Reading a nanobody interface on a HicB-like antitoxin

The surface covered by this nanobody is a patch of strands and loops on a bacterial HicB-like antitoxin. It runs from the target's N-terminal tail, across strands bearing aliphatic side chains, a tryptophan and an arginine, to a loop containing isoleucine, proline and aspartate.

Target sequence: MSPKTLRLGYVSLPFDKIMNMIYWKSDKFWLGRFIEHPDIMTQGETIEELEKNLKDAFEVFLIYSITTR

Starting nanobody: QVQLQESGGGLVQAGSSLRLACAATGSISSISLMGWYRQAPGKQRGMVAIIFSDGGTHYADSVKGRFTISRDNAKNTVYLQMNSLKPEDTATYYCHALTVDDYSPDADDADYWGQGTQVTVSS

Predicted complex (target, then binder):
Amino acid sequence: MSPKTLRLGYVSLPFDKIMNMIYWKSDKFWLGRFIEHPDIMTQGETIEELEKNLKDAFEVFLIYSITTR
Amino acid sequence: QVQLQESGGGLVQAGSSLRLACAATGSISSISLMGWYRQAPGKQRGMVAIIFSDGGTHYADSVKGRFTISRDNAKNTVYLQMNSLKPEDTATYYCHALTVDDYSPDADDADYWGQGTQVTVSS
Repeated sequence: MSPKTLRLGYVSLPFDKIMNMIYWKSDKFWLGRFIEHPDIMTQGETIEELEKNLKDAFEVFLIYSITTR
Repeated sequence: QVQLQESGGGLVQAGSSLRLACAATGSISSISLMGWYRQAPGKQRGMVAIIFSDGGTHYADSVKGRFTISRDNAKNTVYLQMNSLKPEDTATYYCHALTVDDYSPDADDADYWGQGTQVTVSS
């Protein structure tokens, strides 16, 4: 039994920002999280859906960070 | 379950070097990456460096060229060599491990964190 191979990718964010993700296949879904924010994690049936869902999750995280201190 | 034990922190002058170590024990066969995060008081935890099980590495921009992450597979230990330390590197450094297990598709992946080791860099 060996550890699952994680993949390194990136997600394009608004204002030409790029953030790195790590992602892997689990059963029928791609799971992924940002390296810089490992608590921002989601899934998608395709890598493209995963990227979109990570973008959406980051936007929620950003709003939360701005409005809570 | 994975247990992580950090060591190597301390108080040093700017320009100095330190080497952190993180020993992993327990169910270590499914560790897919290990890394270091740091947190200064009143700041959010930030990524410093990660190393994948295949040896690939990734660094925060603020430490590139100064810090090097490495792994000793025989000791199940990950190191962070920190050179040219600056006061802004002052933080508690936490070892991190992510387990991802292909064998159990319904099992949750898990994050493990060490207790932290303090690094203080005085000017």

Residues are numbered sequentially along each chain, not by an antibody scheme. All structures and effects described here came from computation, not experiment.

In the starting model, the nanobody's CDR1 lay against target K4 and L6, its CDR2 reached L6, N20, I22 and I35, and its framework met I35 and P38. CDR3 stretched from the target's tail to W24 and R33. Each round altered the parent sequence, meaning the best design up to that point, and was judged against it. Changed residues always belong to the nanobody.

Round 1 made the CDR3 change L98→F, which was computed to be favorable. Leucine had rested against target W24 and R33; phenylalanine kept both and also reached L6 and I22. The larger, flat ring probably filled this mostly hydrophobic patch more completely. F98 entered the parent sequence.

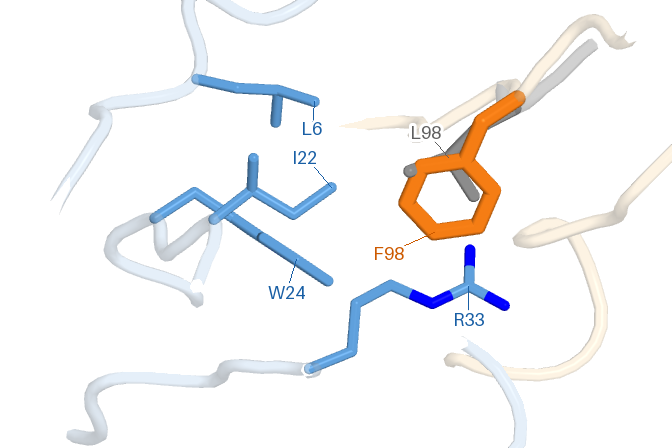
L98→F beside target L6, I22, W24 and R33, with the old side chain gray, the new one orange and target residues blue. Only one of the repeated predictions is pictured each time, with dashes for its possible hydrogen bonds; the text follows the consensus of the predictions, so the two can differ.

In round 2, S29→D in CDR1 left predicted binding about the same. Both side chains only grazed target M1, S2 and P3, so the new charge had little to engage. Serine stayed.

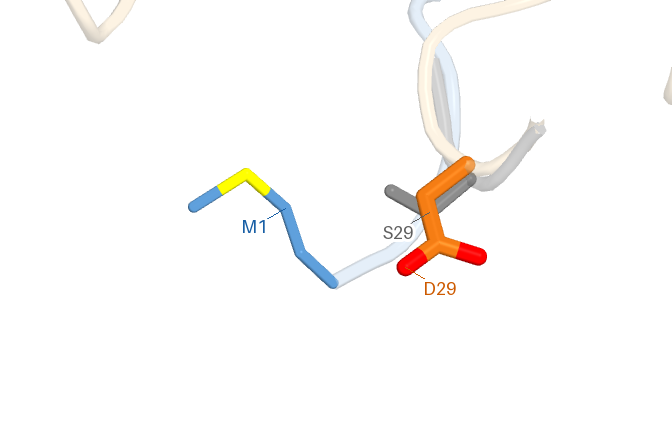
S29→D near target M1.

Round 3 combined S32→H/F98→A/D111→F and gave a poorer predicted binder. The variant could not be placed reliably on the target. In the parent sequence, CDR1 S32 had hydrogen-bonded to the target's K4 backbone and touched L6, F98 had covered the hydrophobic patch, and CDR3 D111 had paired with target R33. All were altered together, so no single change can be blamed, and none was kept.

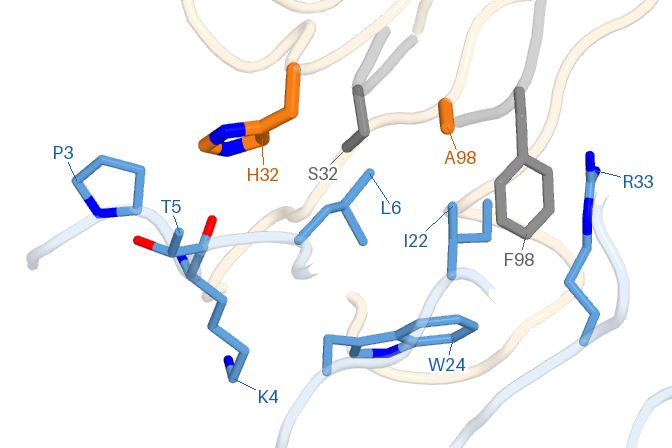
S32→H and F98→A with target K4, L6, I22, W24 and R33.

With L33→P in CDR1, round 4, predicted binding was weaker. Leucine had touched target L6 and I22, while proline retained only I22. The nanobody also shifted: its S32 lost the K4 hydrogen bond, and both S32 and F52 lost L6. Proline restricts the backbone and lacks an amide hydrogen, which may have disturbed the loop's fit. Leucine remained.

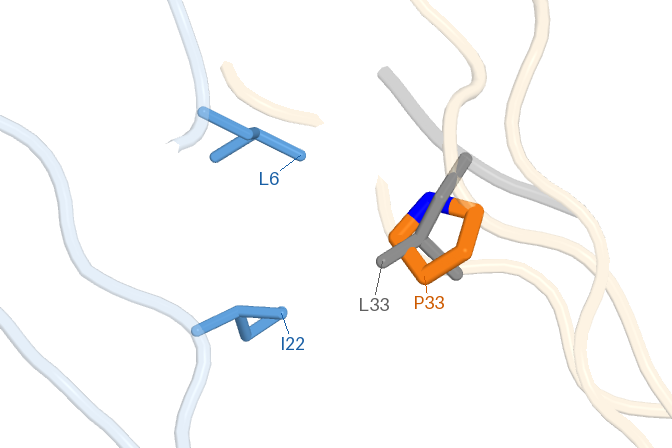
L33→P next to target L6 and I22.

Round 5 tried L33→S together with two CDR2 changes, I50→W/S53→W, and the set was computed to be unfavorable. Serine gave up target I22 and hardly reached L6. W50 added I22 to the existing I35 contact, W53 still met P3, and nanobody H58 lost target L8. The added bulk may have failed to make up for the missing leucine, though the effects cannot be separated. The set was dropped.

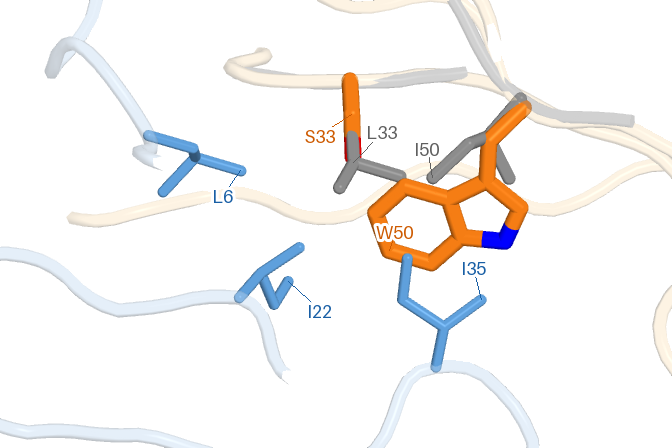
I50→W and L33→S with target L6, I22 and I35.

Round 6 tested S53→R alone, and predicted binding weakened. Arginine touched target P3 as serine had. Nanobody Y103 gained contact with M1, but S32 lost its hydrogen bond to the K4 backbone. A long, positive side chain may sit awkwardly beside this lysine-bearing tail. It was not retained.

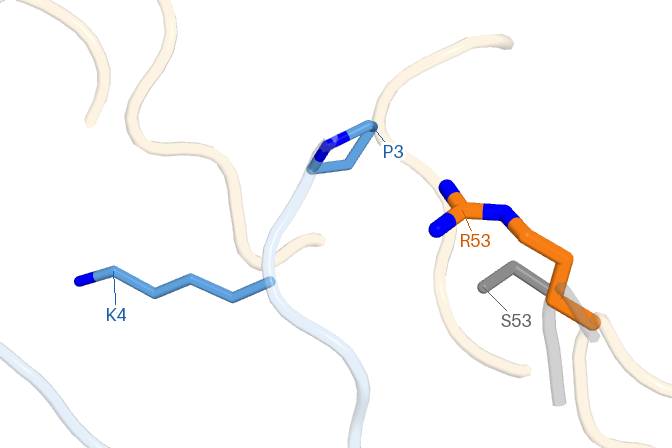
S53→R near target P3 and K4.

F98→E, in round 7, produced a far poorer predicted binder. No dependable binding arrangement emerged. Although target R33 offered a possible charge partner, glutamate would have replaced the ring covering L6, I22 and W24 with a carboxylate, which is costly to bury. Phenylalanine stayed.

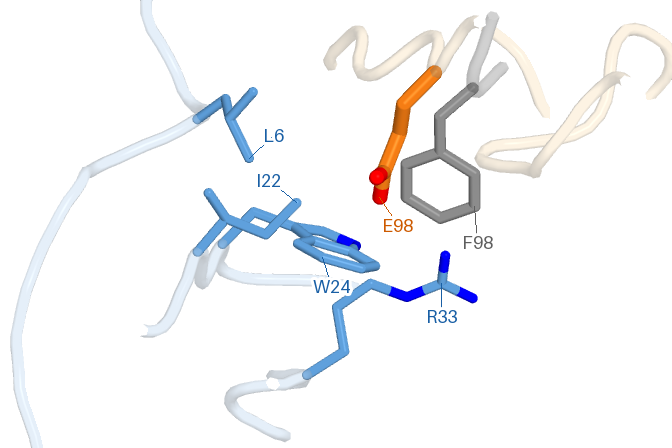
F98→E with target L6, I22, W24 and R33.

Round 8 introduced F52→L in CDR2, and predicted binding was stronger. Phenylalanine had contacted target L6, L8 and I22, whereas leucine touched only L6, and nanobody F98 lost its own L6 contact. The contacts do not explain the gain, although a less bulky side chain may have been easier to accommodate. L52 joined the parent sequence.

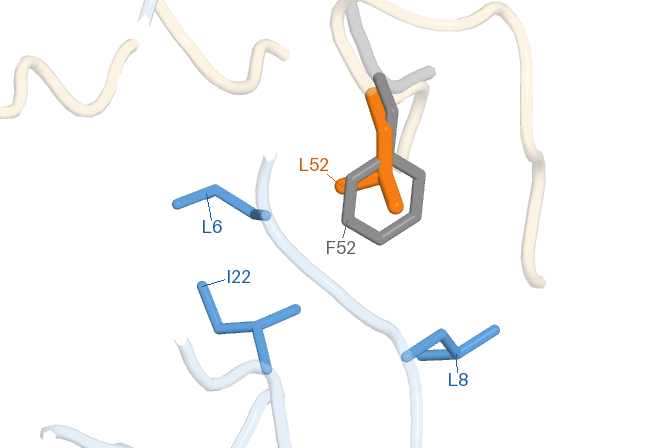
F52→L beside target L6, L8 and I22.

The round 9 change, P105→S in CDR3, was computed to be neutral. Neither residue made lasting contact with the target, consistent with a position outside the interface. Proline was left in place.

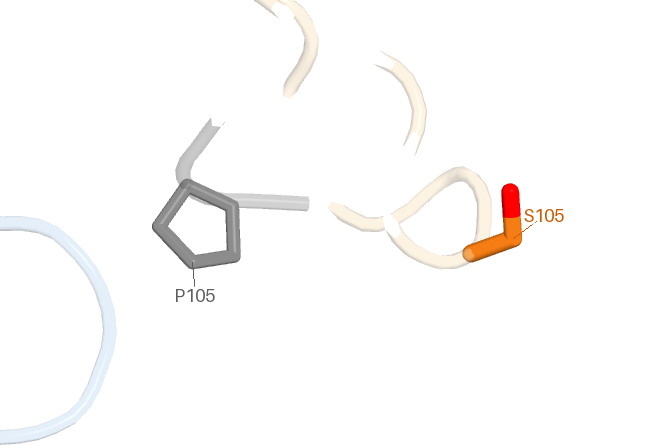
P105→S, with the old binder laid onto the new pose and no target residue near enough to draw.

In round 10, D109→T in CDR3 made little difference to predicted binding. Aspartate in the parent sequence only skimmed target W24, L31 and M41, while threonine settled against W24. Nanobody F98 regained L6, but framework Y37 lost target P38. These shifts may have cancelled, and the change was not adopted.

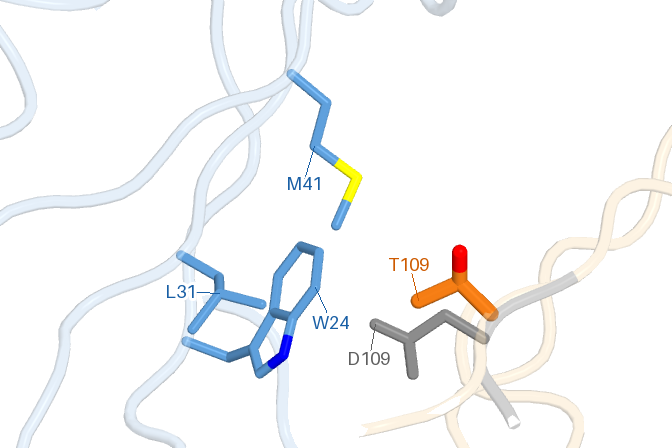
D109→T near target W24, L31 and M41.

Round 11 made L52→M, an about equally good predicted binder. Methionine contacted target L6 just as leucine did, suggesting that either nonaromatic hydrophobic side chain could serve. Leucine was kept.

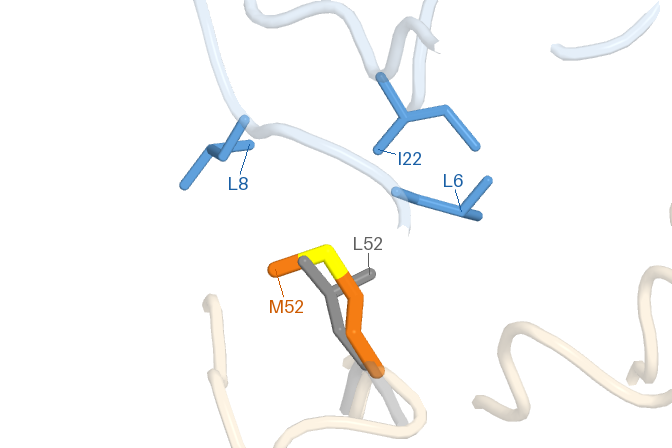
L52→M beside target L6, L8 and I22.

Round 12 reversed a charge with D111→K, and predicted binding was essentially unchanged. The salt bridge to target R33 gave way to one with D39, plus contact with P38. Meanwhile nanobody Y37 and H96 formed hydrogen bonds to R33, and V100 reached L6. With opposite target charges nearby, position 111 could apparently pair with either. The parent sequence kept aspartate.

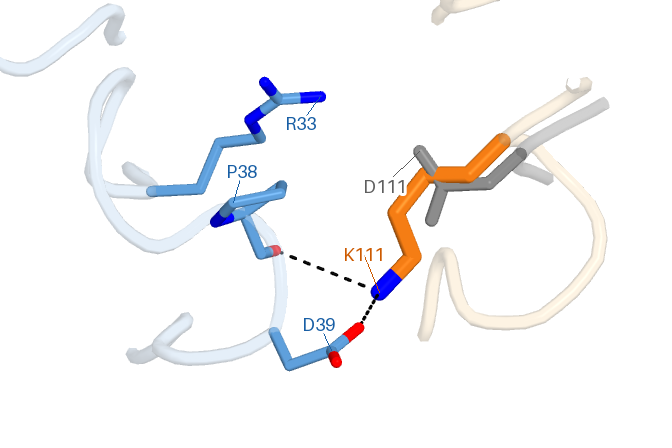
D111→K among target R33, P38 and D39.

Round 13 brought together S53→N/D109→P/D111→N and yielded a better predicted binder. N53 kept the contact with target P3 and added a hydrogen bond to the K4 backbone. P109 lay against W24 and M41, which aspartate had scarcely touched. N111 traded the salt bridge for hydrogen bonds to R33, D39 and the P38 backbone, while also resting against P38. Nanobody Y37 and H96 bonded to R33, and H58 exchanged target L8 for I35.

An amide both donates and accepts hydrogen bonds, so asparagine plausibly suited a site between arginine and aspartate. None of these changes was tested alone, however, so the credit belongs to the group. All three were carried forward.

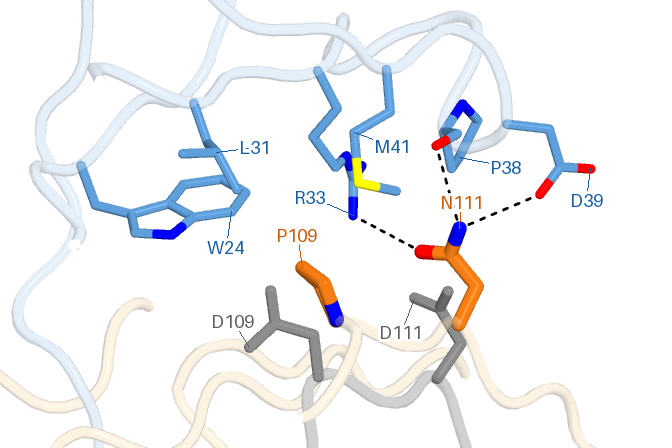
D111→N and D109→P with target W24, R33, P38, D39 and M41.

For S29→D/F98→L/N111→A, in round 14, predicted binding was much weaker. F98 had by now been spanning target I22, W24, R33 and M41, and leucine held only W24. Alanine lost all of N111's interactions, and D29 loosened the contact with M1. Nanobody H96 did gain packing against R33. Since S29→D had earlier been neutral, the CDR3 changes were the likelier causes. The parent sequence stood.

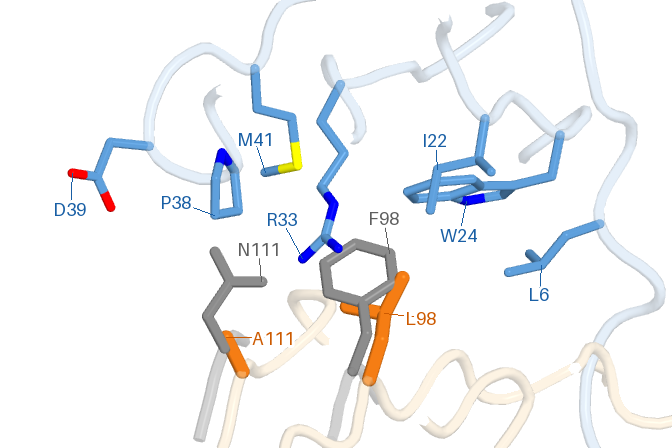
F98→L and N111→A with target I22, W24, R33, P38, D39 and M41.

Round 15 applied L33→F/I50→L/D101→I, which was computed to be strongly unfavorable. F33 still met target L6 and I22, L50 still met I35, and CDR3 position 101 lost only a marginal approach to M1. Elsewhere, nanobody N53 lost P3 and F98 lost I22. Altered side-chain shapes may have displaced these neighbors, but the contacts explain so large a drop only partly. The changes were discarded.

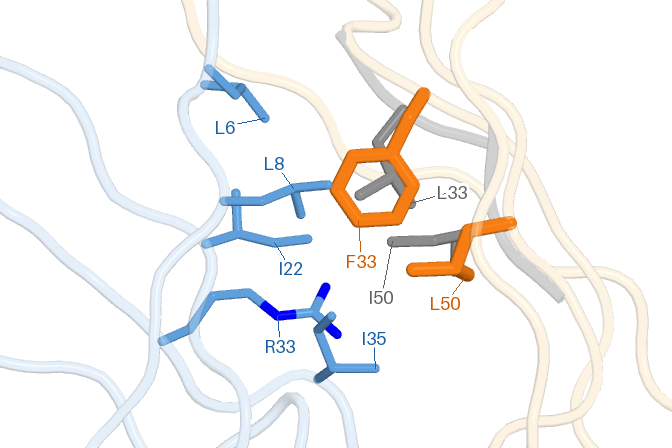
L33→F and I50→L with target L6, I22 and I35.

In round 16, the single CDR2 change H58→N gave a much poorer predicted binder. Both residues lay against target I35, so the contacts offer no clear reason. The histidine ring may have provided a fit that the smaller amide could not. H58 was retained.

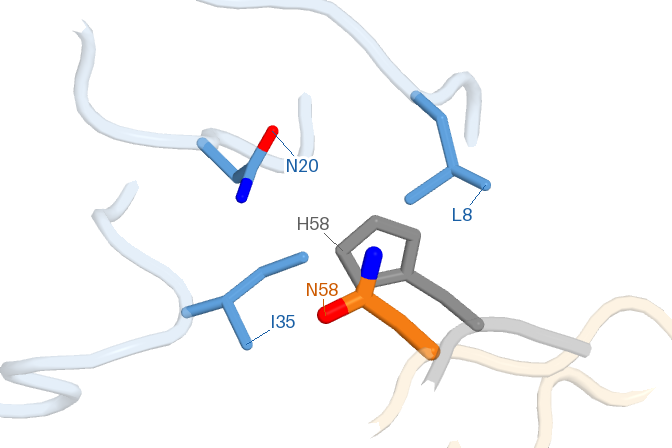
H58→N near target L8, N20 and I35.

Round 17 combined S29→D/Y103→G/N111→D, and predicted binding was weaker. Glycine removed the CDR3 tyrosine's contacts with target M1 and S2, and D29 also left M1. D111 restored the R33 salt bridge but gave up P38 and D39. Nanobody Y37 and H96 lost their bonds to R33, and F98 lost M41. Either the looser hold on the tail or the lost polar network could have been responsible. Nothing was carried forward.

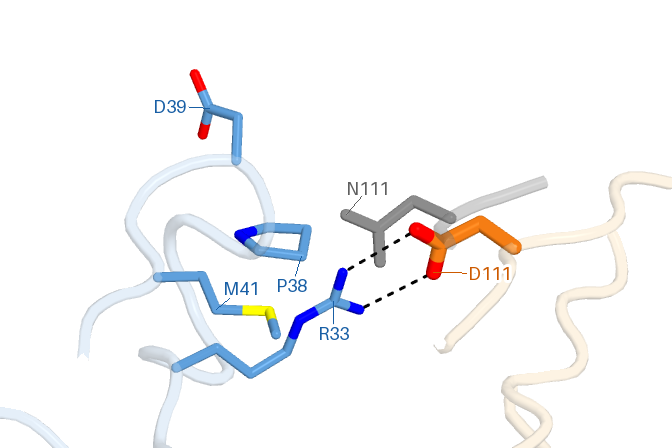
N111→D with target R33, P38, D39 and M41.

Round 18, S30→V/H96→Q/N111→W, was computed to be unfavorable. In CDR1, V30 reached target M1 where serine had only brushed P3, and nanobody D101 also gained M1. In CDR3, Q96 preserved the hydrogen bond to R33. Tryptophan touched M41 but lost asparagine's bonds to R33, P38 and D39, making it the likeliest, though unproven, cause. The set was rejected.

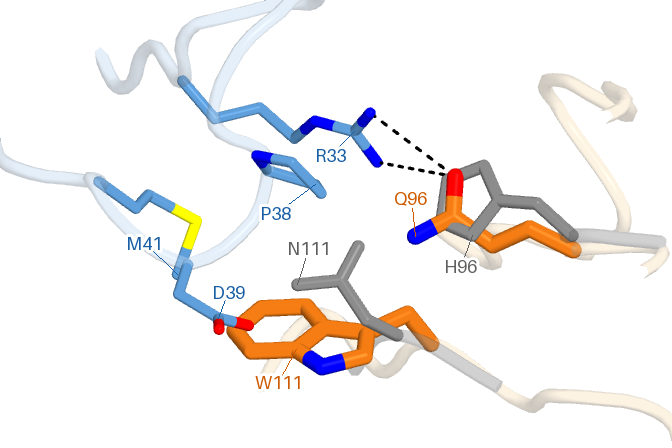
N111→W and H96→Q with target R33, P38, D39 and M41.

The best design was therefore the one from round 13, carrying F52→L/S53→N/L98→F/D109→P/D111→N. It was a far better predicted binder than the starting nanobody, and its modelled interface was moderately confident.

Final nanobody: QVQLQESGGGLVQAGSSLRLACAATGSISSISLMGWYRQAPGKQRGMVAIILNDGGTHYADSVKGRFTISRDNAKNTVYLQMNSLKPEDTATYYCHAFTVDDYSPDADPANYWGQGTQVTVSS

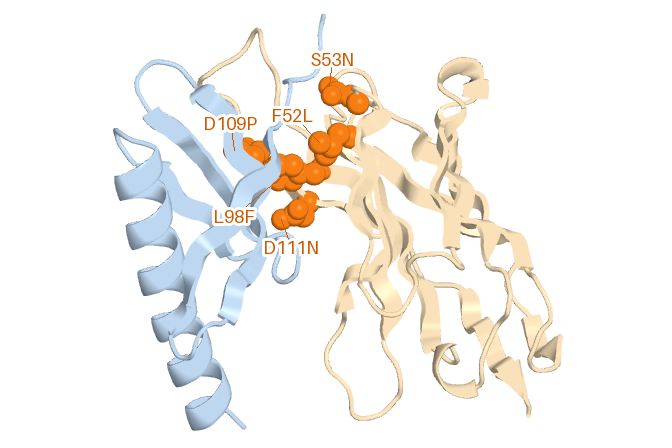
The final complex, target pale blue and binder pale orange, with side chains that differ from the start shown as orange spheres.

For this target, the predictions favor an aromatic ring at nanobody position 98, covering target I22, W24, R33 and M41. Around it, they favor leucine at 33 against L6 and I22, and leucine or methionine at 52 against L6. Target I35 was covered by nanobody M47, I50 and H58, with histidine clearly preferred to asparagine at 58.

At the polar edges, the favored design used S32 and N53 to bond to the target's K4 backbone, D102 to pair with its side chain, and Y103 to cover the tail's tip. N111 linked target R33, P38 and D39, with Y37 and H96 also holding R33 and P109 resting on W24 and M41. The support for N53, P109 and N111 was joint, not individual.

The predictions argue against glutamate at 98, proline at 33 and arginine at 53 and, less directly, against shrinking 98 or placing a hydrophobic residue at 111. Positions 29 and 105 tolerated the single changes tried. Throughout, fit appeared to matter more than the sheer amount of contact.